Researcher: An exposed valine sits on a strand at this site, with acidic side chains around it. The target is the lipoyl-binding domain of glycine cleavage system H protein from Rippkaea orientalis: IATIGLSAFAIEQLGDIVHLELPEVGEALEKGESFGAIESVKAAEDLYPPVSGTVIDRNEEMIENPDQLADDPYGDGWLIKVR

The starting minibinder is: NHRLRAEAERYRDRVLGLLRELFKLQRAIKSPKTSRRGRRKARRDFREVVREYEREAREFRAYLNREMRGDPEDYEDGMDLIAGIEKIVRVLQ

Predicted structure:
């Protein structure tokens, strides 16, 4: 099981995060194809999985409160889990 | 200075919070799980939040022009934020 998130550096470069689009649980991901998007006031970036697999969990709290992603990017700030 | 920067930060927090609320409402509007009545309410709430954003953005712009012209970096940062949010709000409508 892989836990996928953004580095603190990437989050810092984005600035004020306002929106996350993440796949549904059960969706198949292909390495090299975007699985979602992150949007800040100054930029929107596509998110790419480092591995192929099936989404088994997504962080509903970060979807509801994307401003919190920067608070703990390596702990609570995970995005999806993939098998 | 400290007071002025703190007030600018409060405006900033308000306009960002309103933008995040618009995304939450748009998610509710687009969800197939949202009831017909719930979707009508979400659309109404969306319009109300847009109006509130427009008021707050006008006040923030006026504040920047009145109080922050002597600090060009902070002035431009605030104006850039408002402009960025405005583009996103137009897309969401």
């Amino acid at each position: 099981i892989a836990t996928i998130g953004l580095s603190a550096f990437a989050i810092e470069q984005l600035g004020d995060i306002v929106h996350l689009e993440l796949p549904e649980v059960g969706e198949a991901l292909e390495k090299g194809e975007s699985f979602g998007a992150i949007e800040s006031v100054k930029a929107a970036e596509d998110l790419y999985p480092p591995v192929s697999g099936t989404v088994i969990d997504r962080n509903e709290e970060m979807i509801e409160n994307p401003d919190q992603l920067a608070d703990d990017p390596y702990g609570d700030g995970w995005l999806i889990k993939v098998r | 200075n400290h007071r002025l920067r703190a007030e600018a930060e409060r405006y900033r927090d308000r306009v960002l919070g309103l933008l995040r609320e618009l995304f939450k409402l748009q998610r509710a509007i687009k969800s197939p799980k949202t009831s017909r009545r719930g979707r009508r309410k979400a659309r109404r709430d969306f319009r109300e939040v847009v109006r509130e954003y427009e008021r707050e953005a006008r006040e923030f712009r006026a504040y920047l022009n009145r109080e922050m012209r002597g600090d060009p970096e902070d002035y431009e940062d605030g104006m850039d934020l408002i402009a960025g949010i405005e583009k996103i709000v137009r897309v969401l409508q």

How do they meet?

Modeller: Binder helix 1 lies across that valine, Val18, and reaches the target's Asp16, Glu64 and Asp67, while helix 3 covers Val41 in a target loop. Every structure and outcome here reflects how a prediction model sees the interface, and none is a laboratory measurement.

Researcher: What happens when the binder takes Lys24Leu, Gly84Val and Ile88His together?

Modeller: Lys24 hydrogen-bonds to the backbone of target Glu64, Gly84 grazes target Val41, and Ile88 rests against that valine. The variant is a poorer predicted binder, with no reliable placement on the target. No single mutation can be blamed.

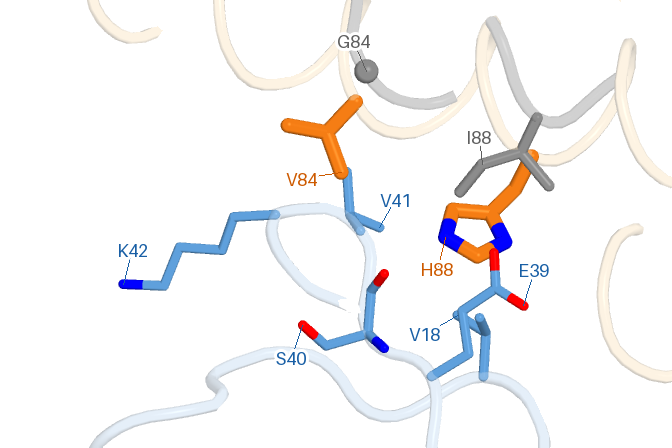
Ile88His and Gly84Val are overlaid on the earlier pose near target Val18, Glu39 and Val41, with old side chains gray, new ones orange and target residues blue. Here and below, any dashes link polar atoms that lie close in one sampled model; the text follows the consensus of the predictions, so the two can differ.

Researcher: What about Arg20Asn in helix 1?

Modeller: Arg20 hydrogen-bonds to the backbone of target Ile17 and lies against target Val18 and Asp67. The mutation is predicted to be deleterious, and the binder's position becomes uncertain. Asparagine is probably too short to span those residues.

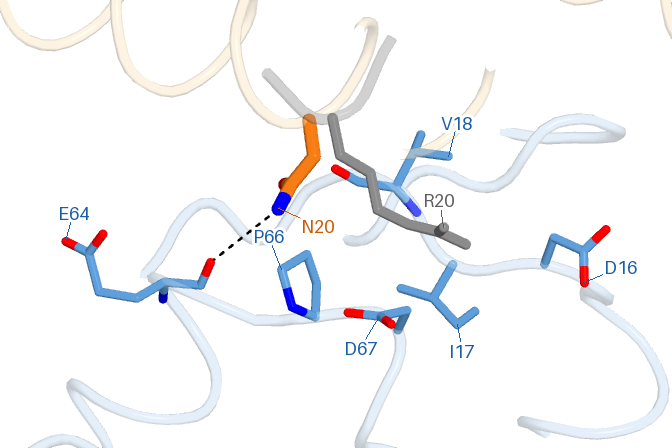
Arg20Asn is shown with target Ile17, Val18 and Asp67.

Researcher: And a larger residue there, Arg20Tyr?

Modeller: Replacing the same arginine with tyrosine also gives a poorer predicted binder. No dependable pose emerges, but a rigid, neutral ring may be a poor substitute for a flexible cation beside an acidic surface.

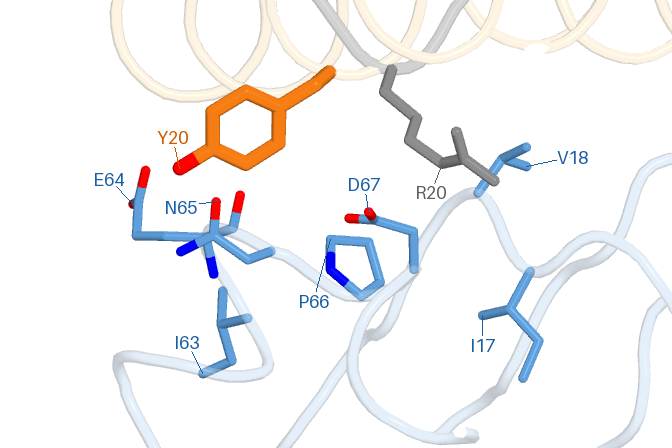
Arg20Tyr is superimposed on the earlier pose beside target Ile17, Val18 and Asp67.

Researcher: How does Leu16Tyr fare, one helical turn away?

Modeller: Binder Leu16 sits against target Asp16. Tyrosine is predicted to be deleterious and leaves the docking unresolved. Its ring may need more room than the spot offers.

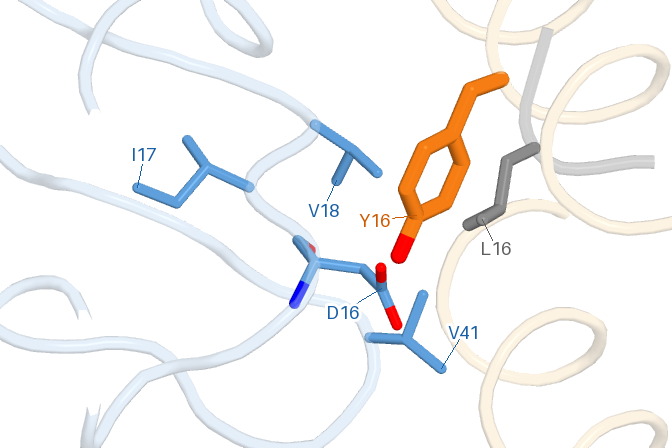
Leu16Tyr is laid over the earlier pose near target Asp16, Val18 and Val41.

Researcher: What does Gly84Arg do in helix 3?

Modeller: The glycine only brushes target Val41. This variant is a poorer predicted binder, without a trustworthy pose. Possibly a long, charged side chain crowds the helix's approach to that nonpolar residue.

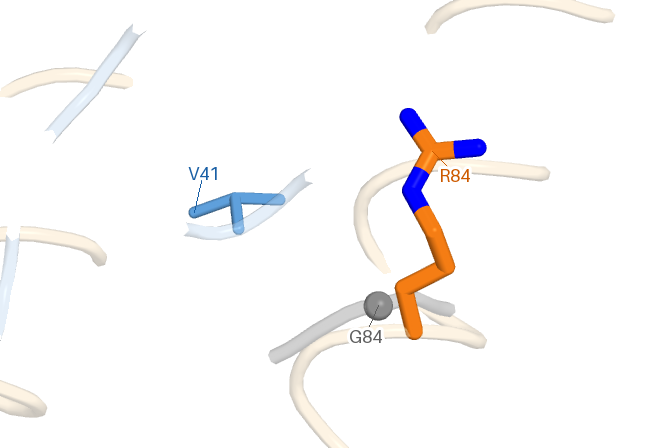
Gly84Arg appears with target Val41.

Researcher: Suppose Phe23Tyr, Met79Leu and Ile85Ala come together.

Modeller: Phe23 lies on target Val18 and His19, Met79 has no lasting target contact, and Ile85 presses on target Val41. The combination is a far better predicted binder and replaces the start as the current lead. Tyr23 keeps the ring contacts and adds a hydrogen bond to target Glu39, while Leu79 stays off the target. Ala85 only skims Val41, and binder Leu81 loses its packing there. The smaller alanine might let the helices settle differently, but this variant cannot apportion the credit.

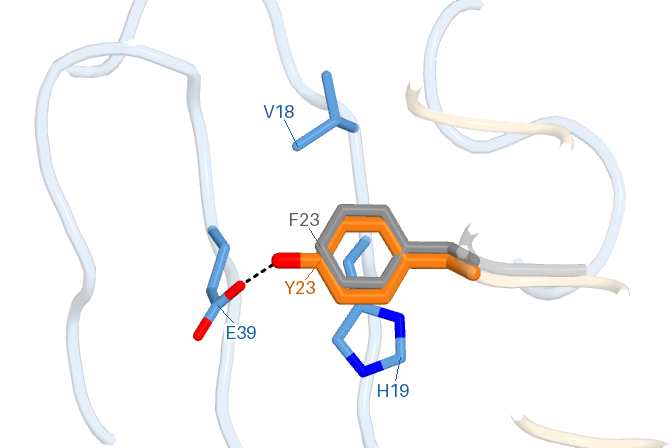
Phe23Tyr is drawn with target Val18, His19 and Glu39.

Researcher: From that lead, what does Tyr23Asn do?

Modeller: It removes the ring that covers target Val18 and His19 and bonds to Glu39. That is predicted to be strongly deleterious, and no convincing complex forms. A small polar amide presumably cannot replace the ring's broad surface.

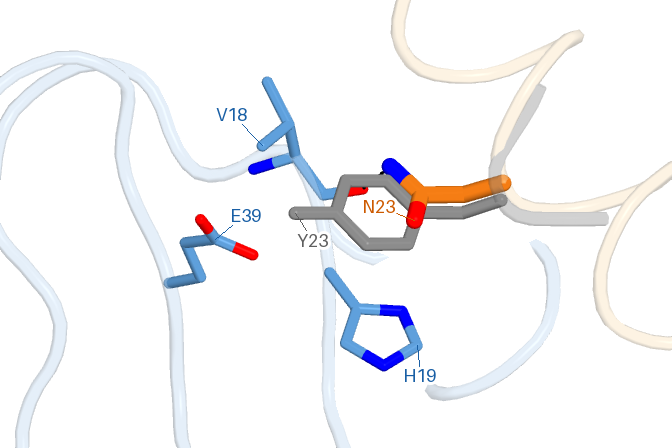
Target Val18, His19 and Glu39 accompany Tyr23Asn.

Researcher: And Ile88Val, which removes just a methyl group?

Modeller: In the current lead, Ile88 lightly touches target Val18, Ser40 and Val41. Valine makes a poorer predicted binder. It holds no steady contact with the target, suggesting that even isoleucine's marginal reach is useful.

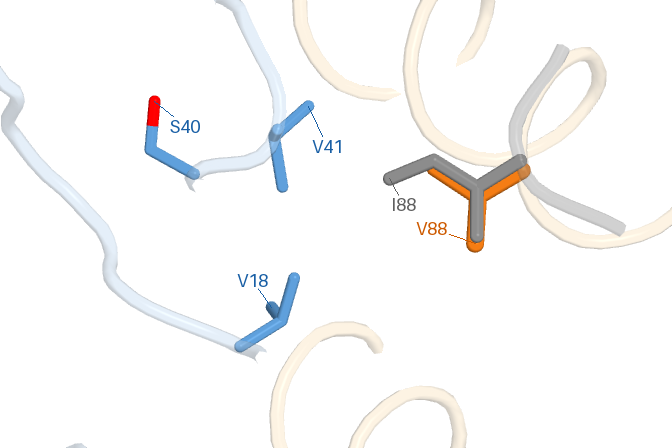
Ile88Val is shown beside target Val18, Ser40 and Val41.

Researcher: What comes of Leu19Asn in helix 1?

Modeller: Binder Leu19 nestles against target Val18. The variant is a far poorer predicted binder, and its placement is unreliable. Leucine probably helps shield the valine from water, a job that suits a polar amide badly.

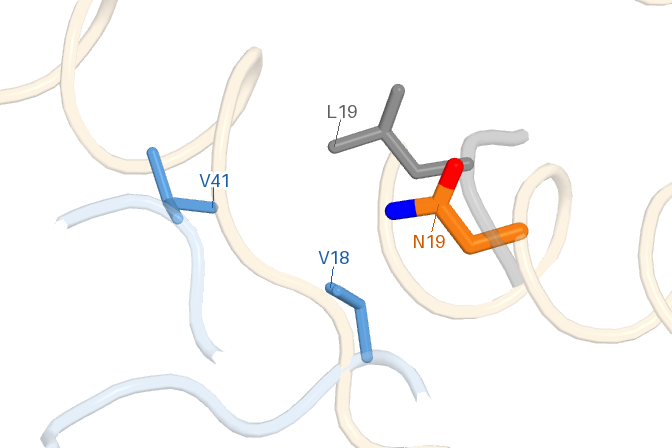
Leu19Asn is overlaid on the earlier pose with target Val18 and Val41.

Researcher: How about Arg20His?

Modeller: Arg20 still bonds to the target's Ile17 backbone and lies along Val18 and Asp67. Histidine is predicted to be strongly deleterious, with no settled pose. Being shorter and mostly uncharged, it likely supplies neither arginine's reach nor its attraction to acidic neighbours.

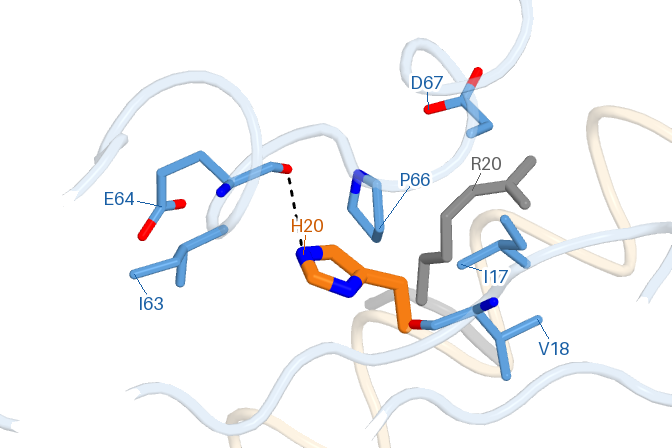
Arg20His appears among target Ile17, Val18 and Asp67.

Researcher: What about Val91Arg, near the end of helix 3?

Modeller: Val91 makes no persistent contact with the target. The mutation is predicted to be beneficial and joins the current lead. Arg91 forms a salt bridge with target Glu39, so the gain plausibly comes from reaching a charge that valine could not use.

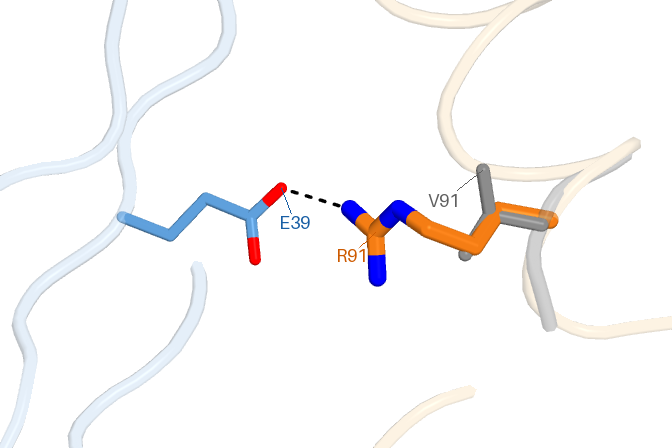
Val91Arg is pictured with target Glu39.

Researcher: How do Arg12Gln, Arg20Lys and Leu81Phe fare as a set?

Modeller: Arg12 forms a salt bridge with target Asp16, Arg20 spans target Ile17, Val18 and Asp67, and Leu81 grazes target Asp16 and Val41. The result is a far poorer predicted binder. Gln12 loses touch with the target, Lys20 trades arginine's backbone bond and packing for a salt bridge to Asp67, and Phe81 leans on Val41. The helix 1 losses may outweigh the new contacts, though their separate effects are unknown.

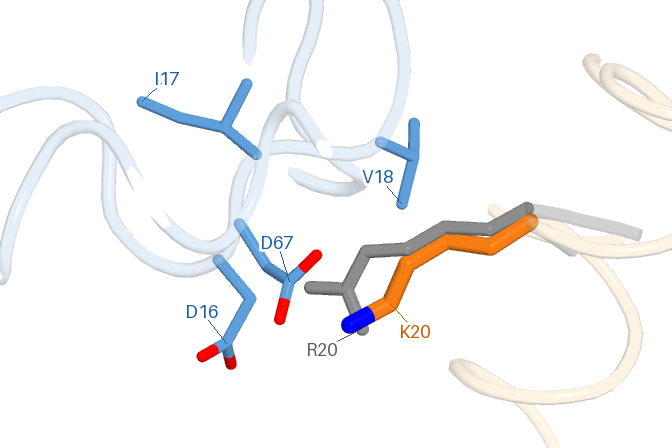
Arg20Lys is shown near target Asp16, Ile17, Val18 and Asp67.

Researcher: And Arg20Trp alone?

Modeller: The arginine holds those same three target residues, and tryptophan in its place is predicted to be strongly deleterious. Yet Trp20 keeps the Ile17 backbone bond and the packing against Val18 and Asp67, so the contacts do not explain the drop. Lost charge or the ring's rigid bulk might matter.

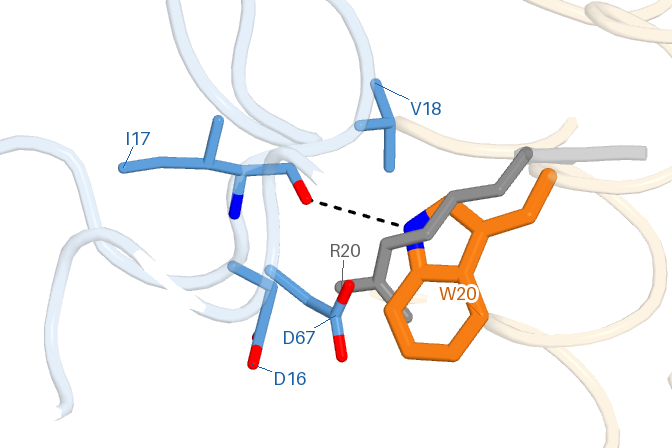
Arg20Trp is drawn beside target Asp16, Ile17, Val18 and Asp67.

Researcher: What if Tyr23Phe restores the original ring?

Modeller: Tyr23 covers target Val18 and His19, with its hydroxyl bonded to Glu39. Phenylalanine gives a better predicted binder, which becomes the current lead. The packing stays and the hydrogen bond goes. With binder Arg91 now engaging Glu39, the hydroxyl may not repay the cost of shedding its water. This also hints that the earlier triple mutation owes its gain to Met79Leu or Ile85Ala, although the background differs.

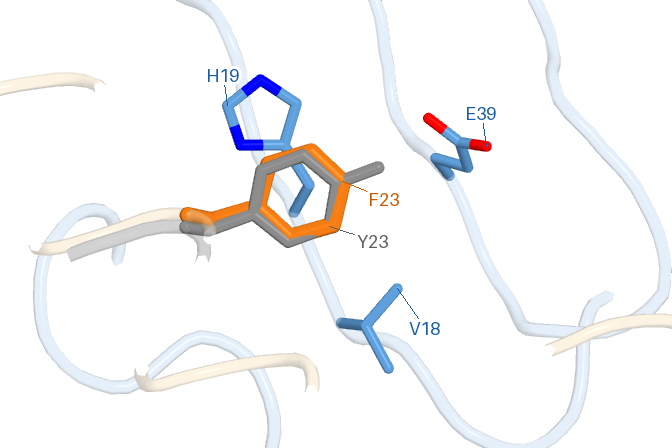
Tyr23Phe appears with target Val18, His19 and Glu39.

Researcher: What does Leu81Tyr change?

Modeller: Leu81 makes only glancing contact with target Asp16 and Val41. The mutation is predicted to be neutral, so the current lead keeps leucine. Tyr81 packs against both residues and hydrogen-bonds to Asp16, but binder Arg12 loses its salt bridge to that aspartate. The gain and the loss appear to cancel.

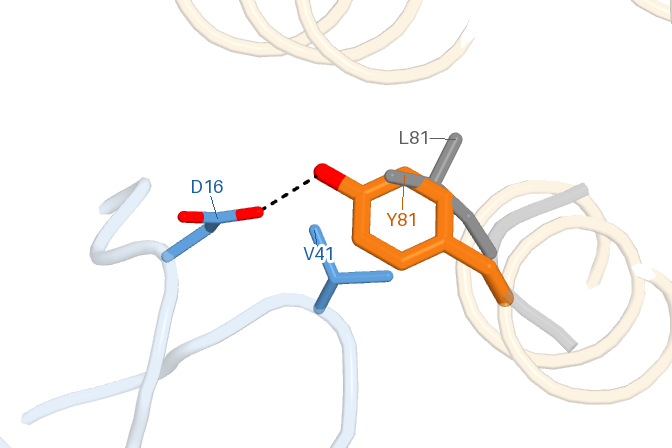
Leu81Tyr is pictured with target Asp16 and Val41.

Researcher: How does Ile88Trp compare?

Modeller: Ile88 now rests against target Glu39. Tryptophan makes a far poorer predicted binder. It contacts target Glu39, Val41 and Ala44 and bonds to the Ser40 backbone, while the salt bridge from binder Arg91 to Glu39 disappears. The bulky ring may disrupt a pairing worth more than the surface it adds.

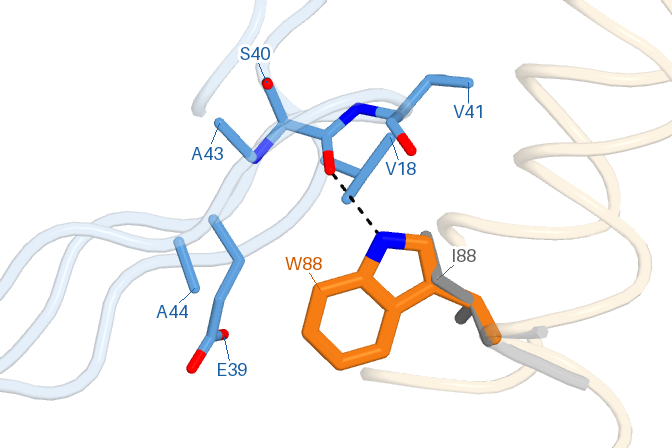
Ile88Trp is shown among target Glu39, Ser40, Val41 and Ala44.

Researcher: And a smaller side chain, Ile88Ala?

Modeller: Trimming the isoleucine that lies on target Glu39 is predicted to be strongly deleterious. Ala88 scarcely reaches the glutamate. Taken with valine and tryptophan, this suggests a narrow size preference at this position.

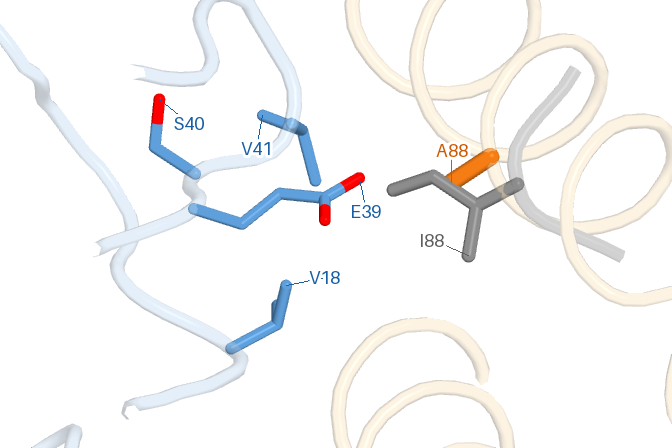
Ile88Ala is drawn near target Val18, Glu39, Ser40 and Val41.

Researcher: What about Phe23Leu?

Modeller: Phe23 lies over target Val18 and His19. With leucine, the variant is a far poorer predicted binder. Leu23 touches both residues, and binder Lys24 gains contact with target Glu64, so the contacts alone do not account for it. A flat aromatic face may fit this strand more closely than a branched chain.

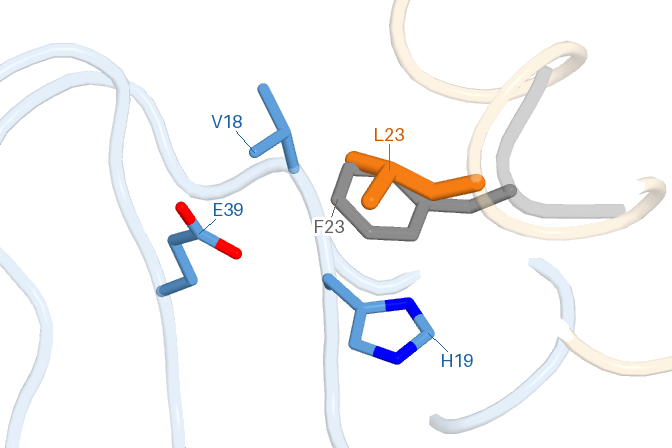
Phe23Leu appears beside target Val18, His19 and Glu39.

Researcher: Which design ranks highest overall?

Modeller: The current lead, carrying Met79Leu, Ile85Ala and Val91Arg, with phenylalanine back at position 23. It is a far better predicted binder than the start, and its interface is modelled with confidence. Its sequence is: NHRLRAEAERYRDRVLGLLRELFKLQRAIKSPKTSRRGRRKARRDFREVVREYEREAREFRAYLNREMRGDPEDYEDGLDLIAGAEKIVRRLQ

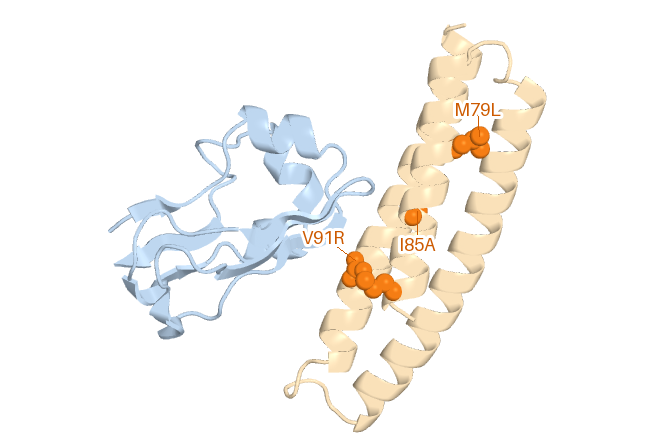
The whole final complex has the target in pale blue and the binder in pale orange, with side chains that differ from the start as orange spheres.

Researcher: So what does this target want from a binder?

Modeller: The predictions favor nonpolar cover over target Val18, bordered by positive charges. On binder helix 1, that means leucine at 19 and an aromatic ring at 23, preferably phenylalanine once Arg91 is present. Position 20 favors arginine, which combines reach, charge and a hydrogen bond to the target backbone, and position 16 prefers leucine to tyrosine. Around them, binder Arg12, Arg27 and Arg91 pair with target Asp16, Glu64 and Glu39 respectively, though only Arg91's contribution is isolated.

On helix 3, the predictions favor isoleucine at 88 over smaller or much bulkier residues, and glycine over arginine at 84. Ala85 and Leu79 are supported only jointly. They disfavor small polar residues over the target's central valine and replacements for binder Arg20. Larger side chains that add contacts at the expense of an existing salt bridge bring no predicted gain here, and can cost a great deal.